The binder covers a strand of ribosomal protein L11 methyltransferase from Bacillales, together with the loops and helix residues around it, a surface that mixes hydrophobic and charged side chains. The target sequence, which may be a single domain of the protein, is: MENYIEAMPGNLLHDETEKFDIVIANILAHIIEEMIEDAYNTLNEDGYFITSGIIEEKHEAILEQMERVGFKIISIDHDNSWVCIVGQKVSE

The starting binder is a nanobody with the sequence: QVQLVESGGGVVQAGGSLRLSCAASGSTISTMYMAWYRQAPGNVRRLVAAISPSGGSTNYEDSVRGRFTISRDNAENTVSLQMNSLKPEDTAIYYCNVVIAFIRRGDSPPSWGQGTQVTVSS

The predicted pose of the binder on its target:
Amino acid sequence: MENYIEAMPGNLLHDETEKFDIVIANILAHIIEEMIEDAYNTLNEDGYFITSGIIEEKHEAILEQMERVGFKIISIDHDNSWVCIVGQKVSE
Amino acid sequence: QVQLVESGGGVVQAGGSLRLSCAASGSTISTMYMAWYRQAPGNVRRLVAAISPSGGSTNYEDSVRGRFTISRDNAENTVSLQMNSLKPEDTAIYYCNVVIAFIRRGDSPPSWGQGTQVTVSS
């Protein structure tokens, strides 16, 4: 099993009574994938989900999942073999 | 806004020990999942160890498990990395930052600090 998983704050993302303006995840792509929907739901309108530490091979899958949940992709930045993706929760 | 300053790096022989410190200022990090990362020359920055806000849960990259210990002192707003049994492949610039943060309007996310160099010679 991957050595980072047990530090995940999964329960914090399920608190529907408190919302935030920015969610940052500097973690493995696999874990980012598992939190995309919860990040979307915990953000206020116009809030940002900022992801980093995504390996090049996984970034397209994360992009597709972020768009599927409802994020507007604001930026995709490459730094060596790592990708940072910023999505925004936009109102309809 | 949170500023992070890493310290404690240096040159050490293989088998030696170092203790890194990450001092946060501008805002408390006591509610954040914090981590140490490292970047070797020509490589990407990689997660080394992570710690929950309370300090009750820690995780380590396989190559450092049993040798490195992450800890935090929320009263001092610091995170530390005790590095024992150092190897040449541990040579890198070490950084601290958040793993996951939840931020409200008016707050700023932490920026990357300058890092602290660790060099392990044979």

Residues are numbered sequentially along each chain, not by an antibody scheme. All structures and binding outcomes here come from prediction, and none has been measured.

At the start, the binder's CDR3 loop lies along the target strand, with Val99, Ala101 and Ile103 forming backbone hydrogen bonds to target Asn26, Ile24, Ile22 and Asp21. Binder Ile100 and Phe102 meet hydrophobic residues in and around the strand, and binder Arg104 forms a salt bridge with target Glu18. Each trial edits the running best and is compared with it.

Trial 1 changes alanine 101 to methionine in CDR3, and the variant ranks lower. The alanine bonds through its backbone to target Ile24 and rests against it. With methionine the binder cannot be placed reliably, so crowding by the longer side chain is only a possible explanation.

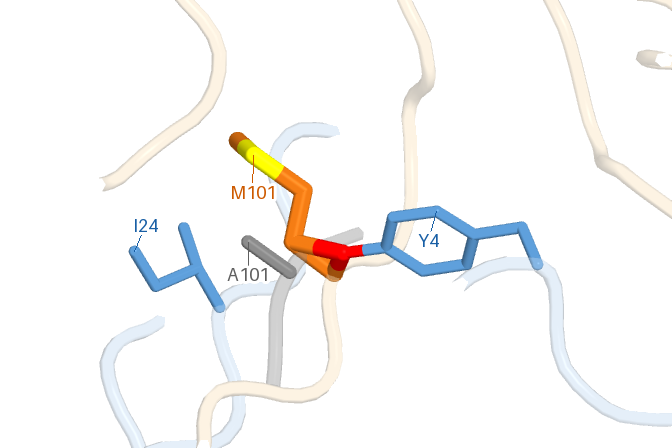
Alanine 101 to methionine beside target Tyr4 and Ile24, with the old side chain gray, the new one orange and target residues blue. In every panel, a dashed line is a polar contact in that particular model; the text follows the consensus of the predictions, so the two can differ.

Trial 2 combines alanine 50 to valine in CDR2 with phenylalanine 102 to tyrosine in CDR3, leaving predicted affinity essentially unchanged. Val50 newly reaches target Ile27 and Leu28, while Tyr102 keeps target Phe20 and Val23 but trades Leu12 and Leu13 for Thr42. The binder shifts, and gains and losses may cancel. Neither edit is kept.

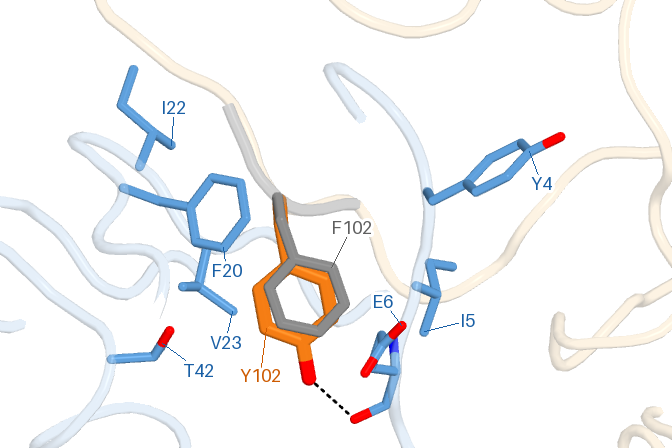
Phenylalanine 102 to tyrosine, with target Phe20, Ile22, Val23 and Thr42.

In trial 3, asparagine 59 to serine in CDR2 and isoleucine 100 to valine in CDR3 give a design predicted to bind more weakly. Asn59 touches target Tyr4, and Ile100 lies against target Pro9, Ala25 and Met35. Shorter side chains might fall short of these partners, but the modelled complex is too uncertain to tell.

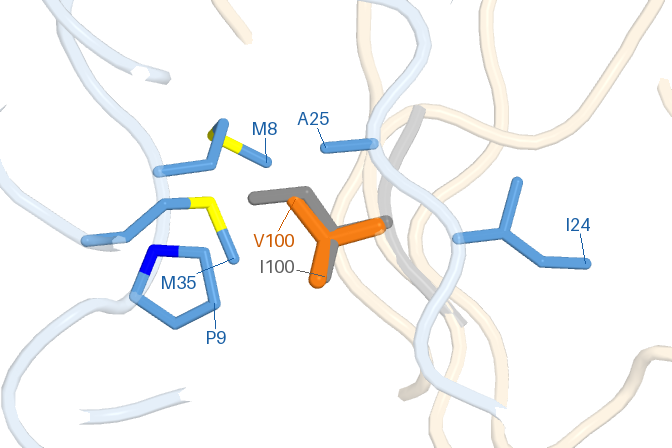
Isoleucine 100 to valine, with target Pro9, Ala25 and Met35.

Trial 4 changes isoleucine 100 to leucine and arginine 105 to asparagine, both in CDR3, and ranks about level. Leu100 retains only Ala25 of its target partners. Asn105 preserves the hydrogen bond to target Asp21, which uses the binder's backbone and so need not depend on a positive charge. The starting design remains the running best.

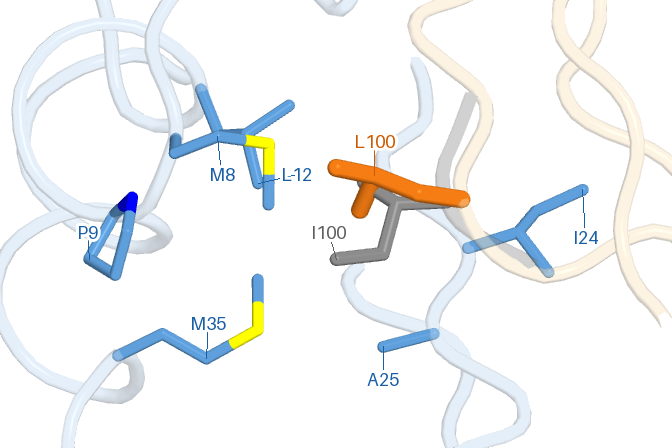
Isoleucine 100 to leucine, near target Pro9, Ala25 and Met35.

Trial 5, arginine 104 to alanine in CDR3, makes no appreciable difference to predicted affinity and is not kept. Alanine still touches target Phe20 but gives up the salt bridge with target Glu18. That ion pair apparently contributes little, as is common where water competes for the charges.

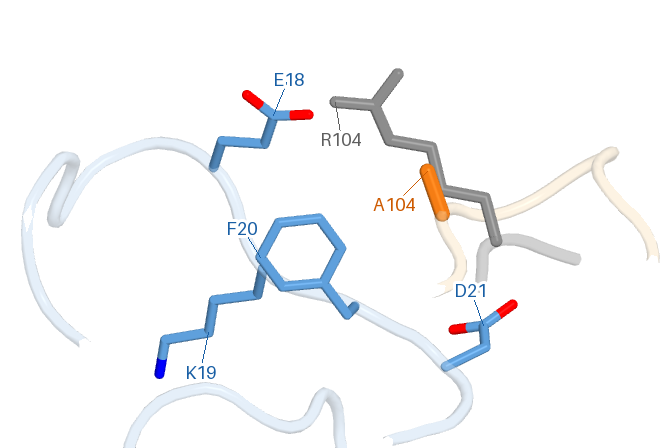
Arginine 104 to alanine, with target Glu18, Lys19, Phe20 and Asp21.

Trial 6 pairs phenylalanine 102 to leucine with isoleucine 103 to leucine, and the design is predicted to bind more tightly. Leu102 holds target Leu13, Phe20 and Val23 but releases Leu12. Leu103 keeps its backbone bonds and its contact with target Ile22, though not Ile24. Meanwhile binder Tyr33 gains target Leu12, and binder Val99 gains target Met8. The leucines may let neighbouring residues settle better, although neither can be credited alone. Both enter the running best.

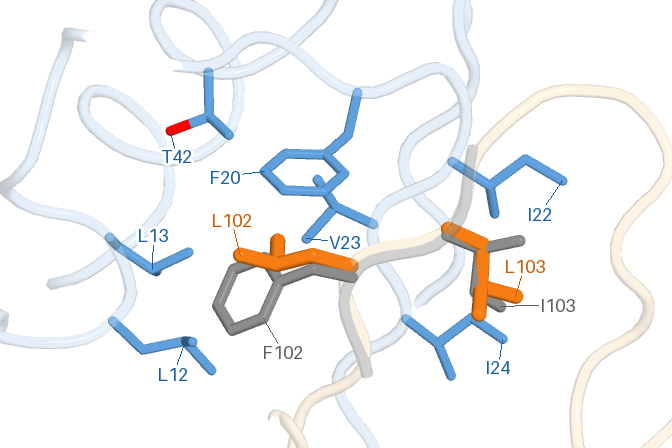
Phenylalanine 102 to leucine and isoleucine 103 to leucine, with target Leu12, Leu13, Phe20 and Ile22 to Ile24.

Trial 7 changes valine 99 to alanine in CDR3, and predicted affinity is much higher. Alanine loses target Met8 but keeps target Ile27 and the backbone bond to Asn26. The binder repositions, bringing its framework residues Tyr37, Arg46 and Leu47 against target Asn26, Trp82 and Ile27, respectively, while some loop contacts lapse. Removing the branched side chain plausibly lets the framework seat more snugly. The edit is carried forward.

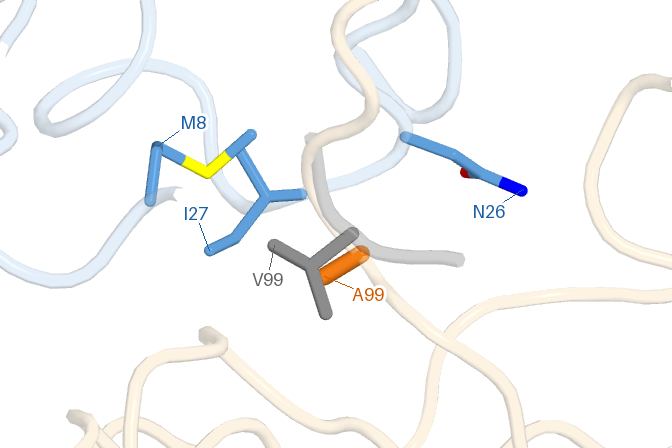
Valine 99 to alanine, with target Met8, Asn26 and Ile27.

With leucine 103 to arginine and arginine 105 to tyrosine, trial 8 underperforms in silico. In the running best, Leu103 now leans on both target Ile22 and Ile24, whereas arginine keeps only the backbone bonds. Tyr105 adds contacts with target Asp21 and Ile22 and a hydrogen bond to the backbone of target Asp46. These gains seem insufficient to replace the leucine's hydrophobic cover.

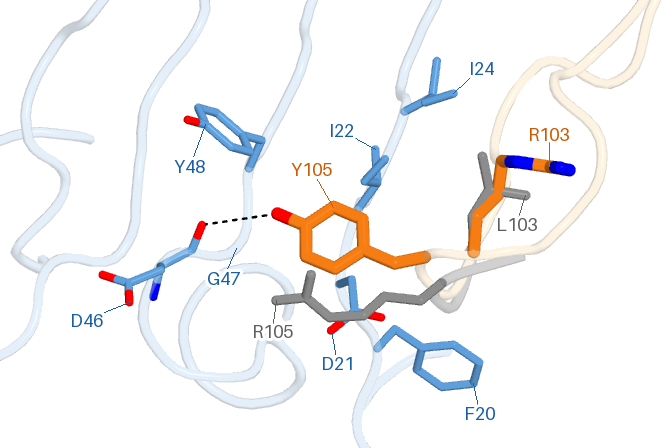
Leucine 103 to arginine and arginine 105 to tyrosine, with target Asp21, Ile22, Ile24 and Asp46.

Trial 9, alanine 99 to asparagine, ranks far lower. Asparagine adds a hydrogen bond to the backbone of target Asn26 and touches target Tyr4, but leaves Ile27. As the binder moves, its Leu47 and Ala50 also leave target Ile27, and its Arg46 leaves target Trp82. The larger, polar side chain appears to spoil the seating that alanine allows.

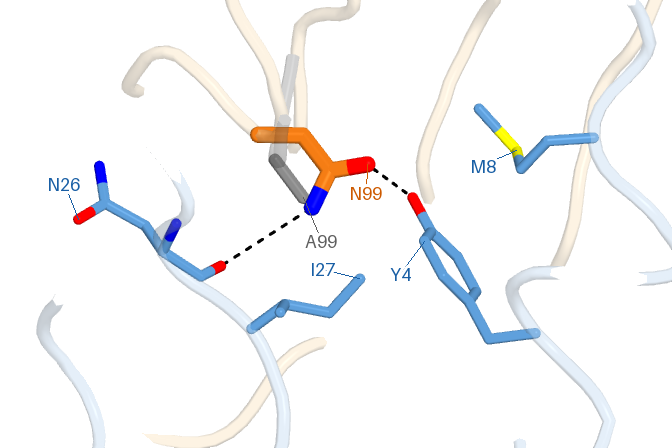
Alanine 99 to asparagine, with target Tyr4, Met8, Asn26 and Ile27.

Trial 10 introduces asparagine 59 to tyrosine and arginine 105 to methionine, and predicted affinity is lower. Asn59 by now sits against target Leu28 and His30 and hydrogen bonds to the histidine, while tyrosine retains only Leu28. Met105 preserves the backbone bond to target Asp21. The loss of His30 may matter, as may a shift that draws binder Ala50 and Ala99 off target Ile27, but the edits cannot be separated.

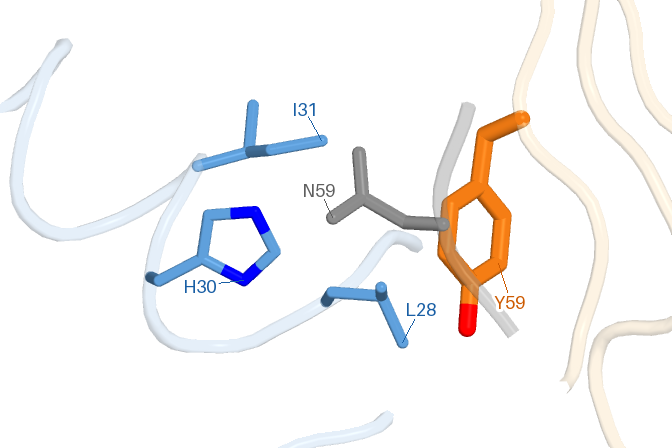
Asparagine 59 to tyrosine, with target Leu28, His30 and Ile31.

In trial 11, asparagine 59 to tryptophan ranks about the same as the running best and is not adopted. Tryptophan keeps target Leu28 and His30, hydrogen bond included, and extends to Ile31 in the target helix. There is evidently room for bulk here, but the extra contact brings no clear benefit.

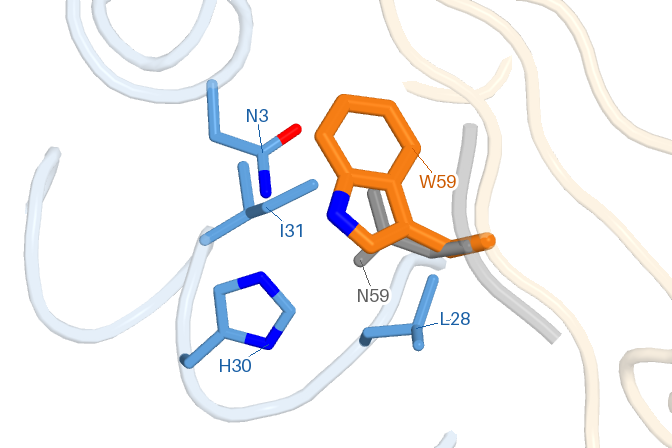
Asparagine 59 to tryptophan, with target Asn3, Leu28, His30 and Ile31.

Trial 12 joins alanine 50 to leucine with leucine 103 to valine, and the variant is predicted to bind much more weakly. Leu50 touches target Ile27 as alanine does, but the binder shifts and its Ala99 loses that residue. Val103 keeps the backbone bonds without packing against target Ile22 or Ile24. Too little reach at 103, too much bulk at 50, or both could be responsible.

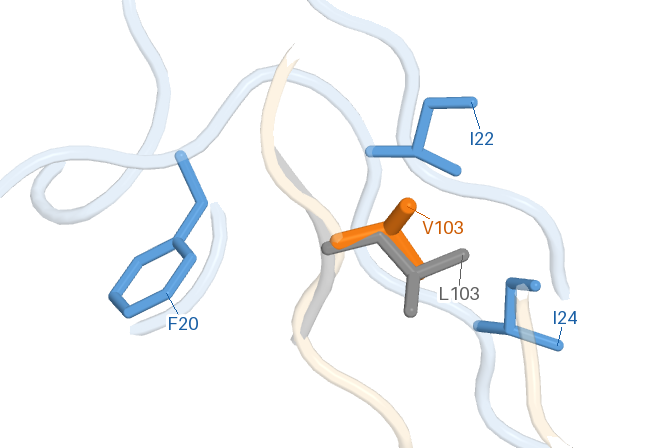
Leucine 103 to valine, with target Phe20, Ile22 and Ile24.

Trial 13 changes isoleucine 100 to phenylalanine and leucine 103 to threonine, and it underperforms by a wide margin in silico. Ile100 nestles among target Ile5, Met8, Ile27 and Met35; the ring keeps only Met35 and meets target Pro9 and Leu13 instead. Thr103 loses the side-chain contacts with target Ile22 and Ile24, and binder Arg46 and Leu47 lose their partners. A rigid ring displacing the binder and a short, polar residue at 103 may each contribute.

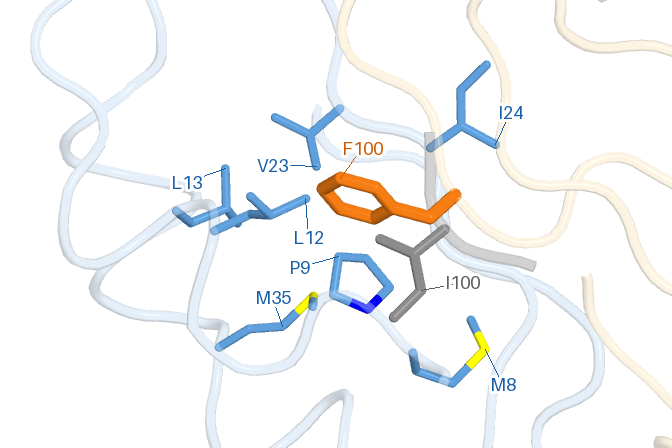
Isoleucine 100 to phenylalanine, with target Met8, Pro9, Leu13 and Met35.

Leucine 102 to threonine and leucine 103 to serine make up trial 14, which ranks lower. Leu102 spans target Met8, Leu12, Phe20 and Val23, but threonine reaches only Phe20. Ser103 retains its backbone bonds and nothing more. Small hydroxyl side chains probably leave this hydrophobic surface poorly covered, even with the strands still paired.

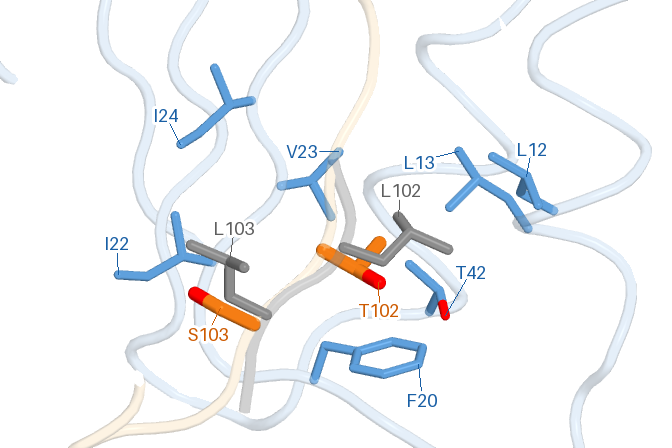
Leucine 102 to threonine and leucine 103 to serine, with target Leu12, Phe20 and Ile22 to Ile24.

Trial 15 changes alanine 99 to leucine and leucine 102 to valine, and predicted affinity is much lower. Leu99 picks up target Met8, as the original valine does, while Val102 loses target Met8 and Val23. The binder moves, parting its Arg46 from target Trp82 and its Leu47 from target Ile27 and Leu28. This fits a need for a small residue at 99, though the shortening at 102 may share the cost.

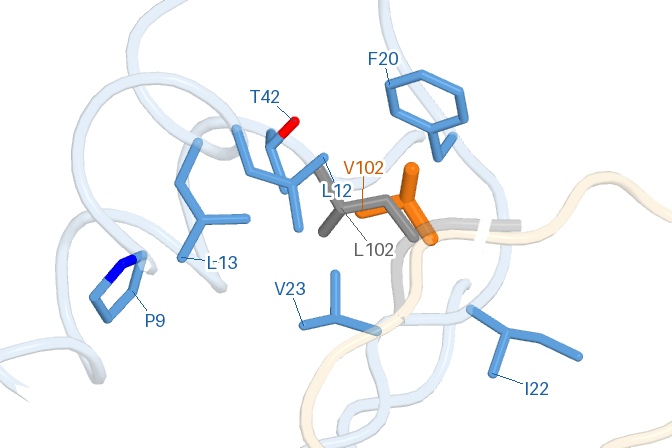
Leucine 102 to valine, with target Leu12, Phe20 and Val23.

Trial 16, alanine 101 to phenylalanine, is predicted to bind more weakly. The backbone bond to target Ile24 persists, and the ring adds contacts with target Tyr4 and Ile24. These contacts do not explain the decline, although it agrees with the result for methionine at this position.

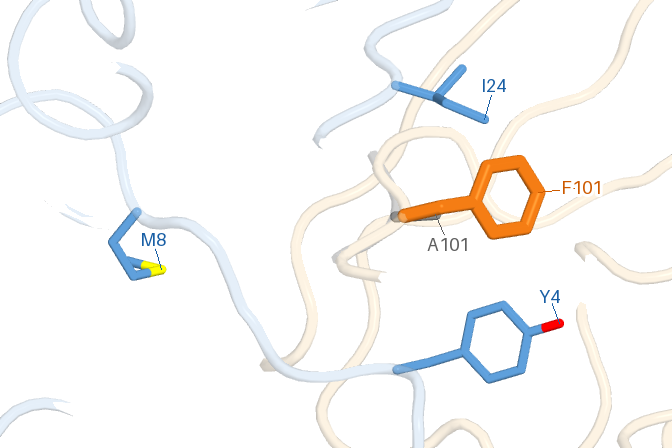
Alanine 101 to phenylalanine, with target Tyr4, Met8 and Ile24.

Trial 17 combines isoleucine 100 to arginine with alanine 101 to isoleucine and ranks far lower. No dependable arrangement of the complex emerges, so the new contacts are unknown. Judging from the running best, arginine would bring a charge among target Ile5, Met8, Ile27 and Met35, while isoleucine would add bulk beside the backbone bond to target Ile24. Either could be disruptive.

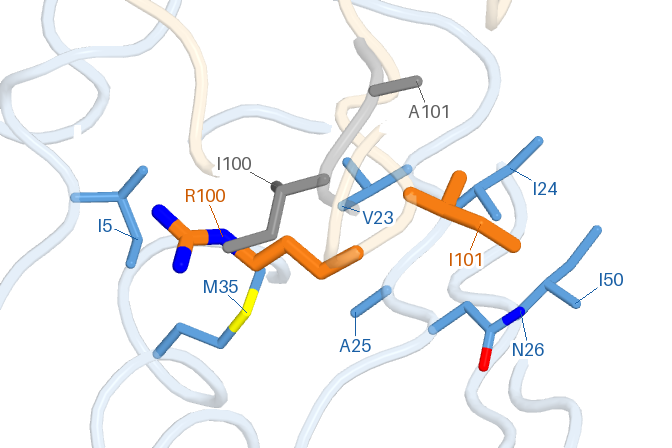
Isoleucine 100 to arginine and alanine 101 to isoleucine, superimposed on the earlier design's placement, with target Ile5, Ile24, Asn26 and Met35.

The best design overall is that of trial 7, which carries valine 99 to alanine, phenylalanine 102 to leucine and isoleucine 103 to leucine. It ranks far higher than the start, and its interface is predicted with confidence. Its sequence is: QVQLVESGGGVVQAGGSLRLSCAASGSTISTMYMAWYRQAPGNVRRLVAAISPSGGSTNYEDSVRGRFTISRDNAENTVSLQMNSLKPEDTAIYYCNVAIALLRRGDSPPSWGQGTQVTVSS

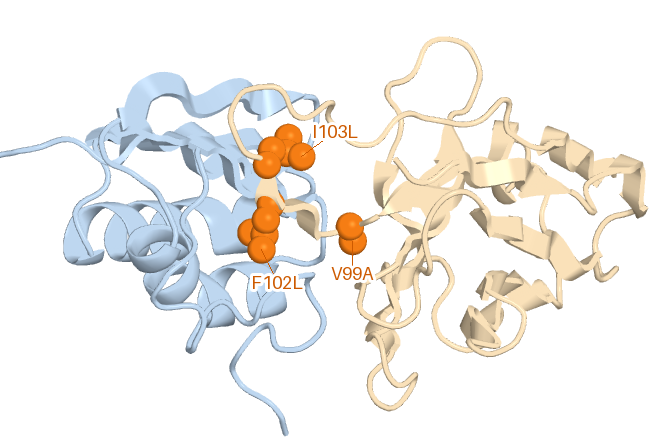
The whole final complex, with the target pale blue, the binder pale orange and the side chains that differ from the start as orange spheres.

Against this target, the predictions favor a CDR3 that pairs through the backbone of positions 99, 101 and 103 with the target strand from Asp21 to Asn26. Alanine is preferred at 99, the clearest effect of any single edit, and at 101. Medium-sized aliphatic residues suit the neighbouring positions: isoleucine at 100 among target Ile5, Met8, Ile27 and Met35, leucine at 102 against target Met8, Leu12, Phe20 and Val23, and leucine at 103 over target Ile22 and Ile24. These three preferences rest on paired edits and are less certain individually.

Outside CDR3, the favored arrangement sets binder Leu47 against target Ile27 and Leu28 and binder Arg46 against target Trp82, with asparagine or tryptophan at 59 hydrogen bonding to target His30. The salt bridge from binder Arg104 appears dispensable, at least in the starting design. The predictions argue against larger residues at 99 or 101, even when they add contacts or hydrogen bonds, and more tentatively against a charge or aromatic ring at 100, short side chains at 102 or 103, and a charge at 103.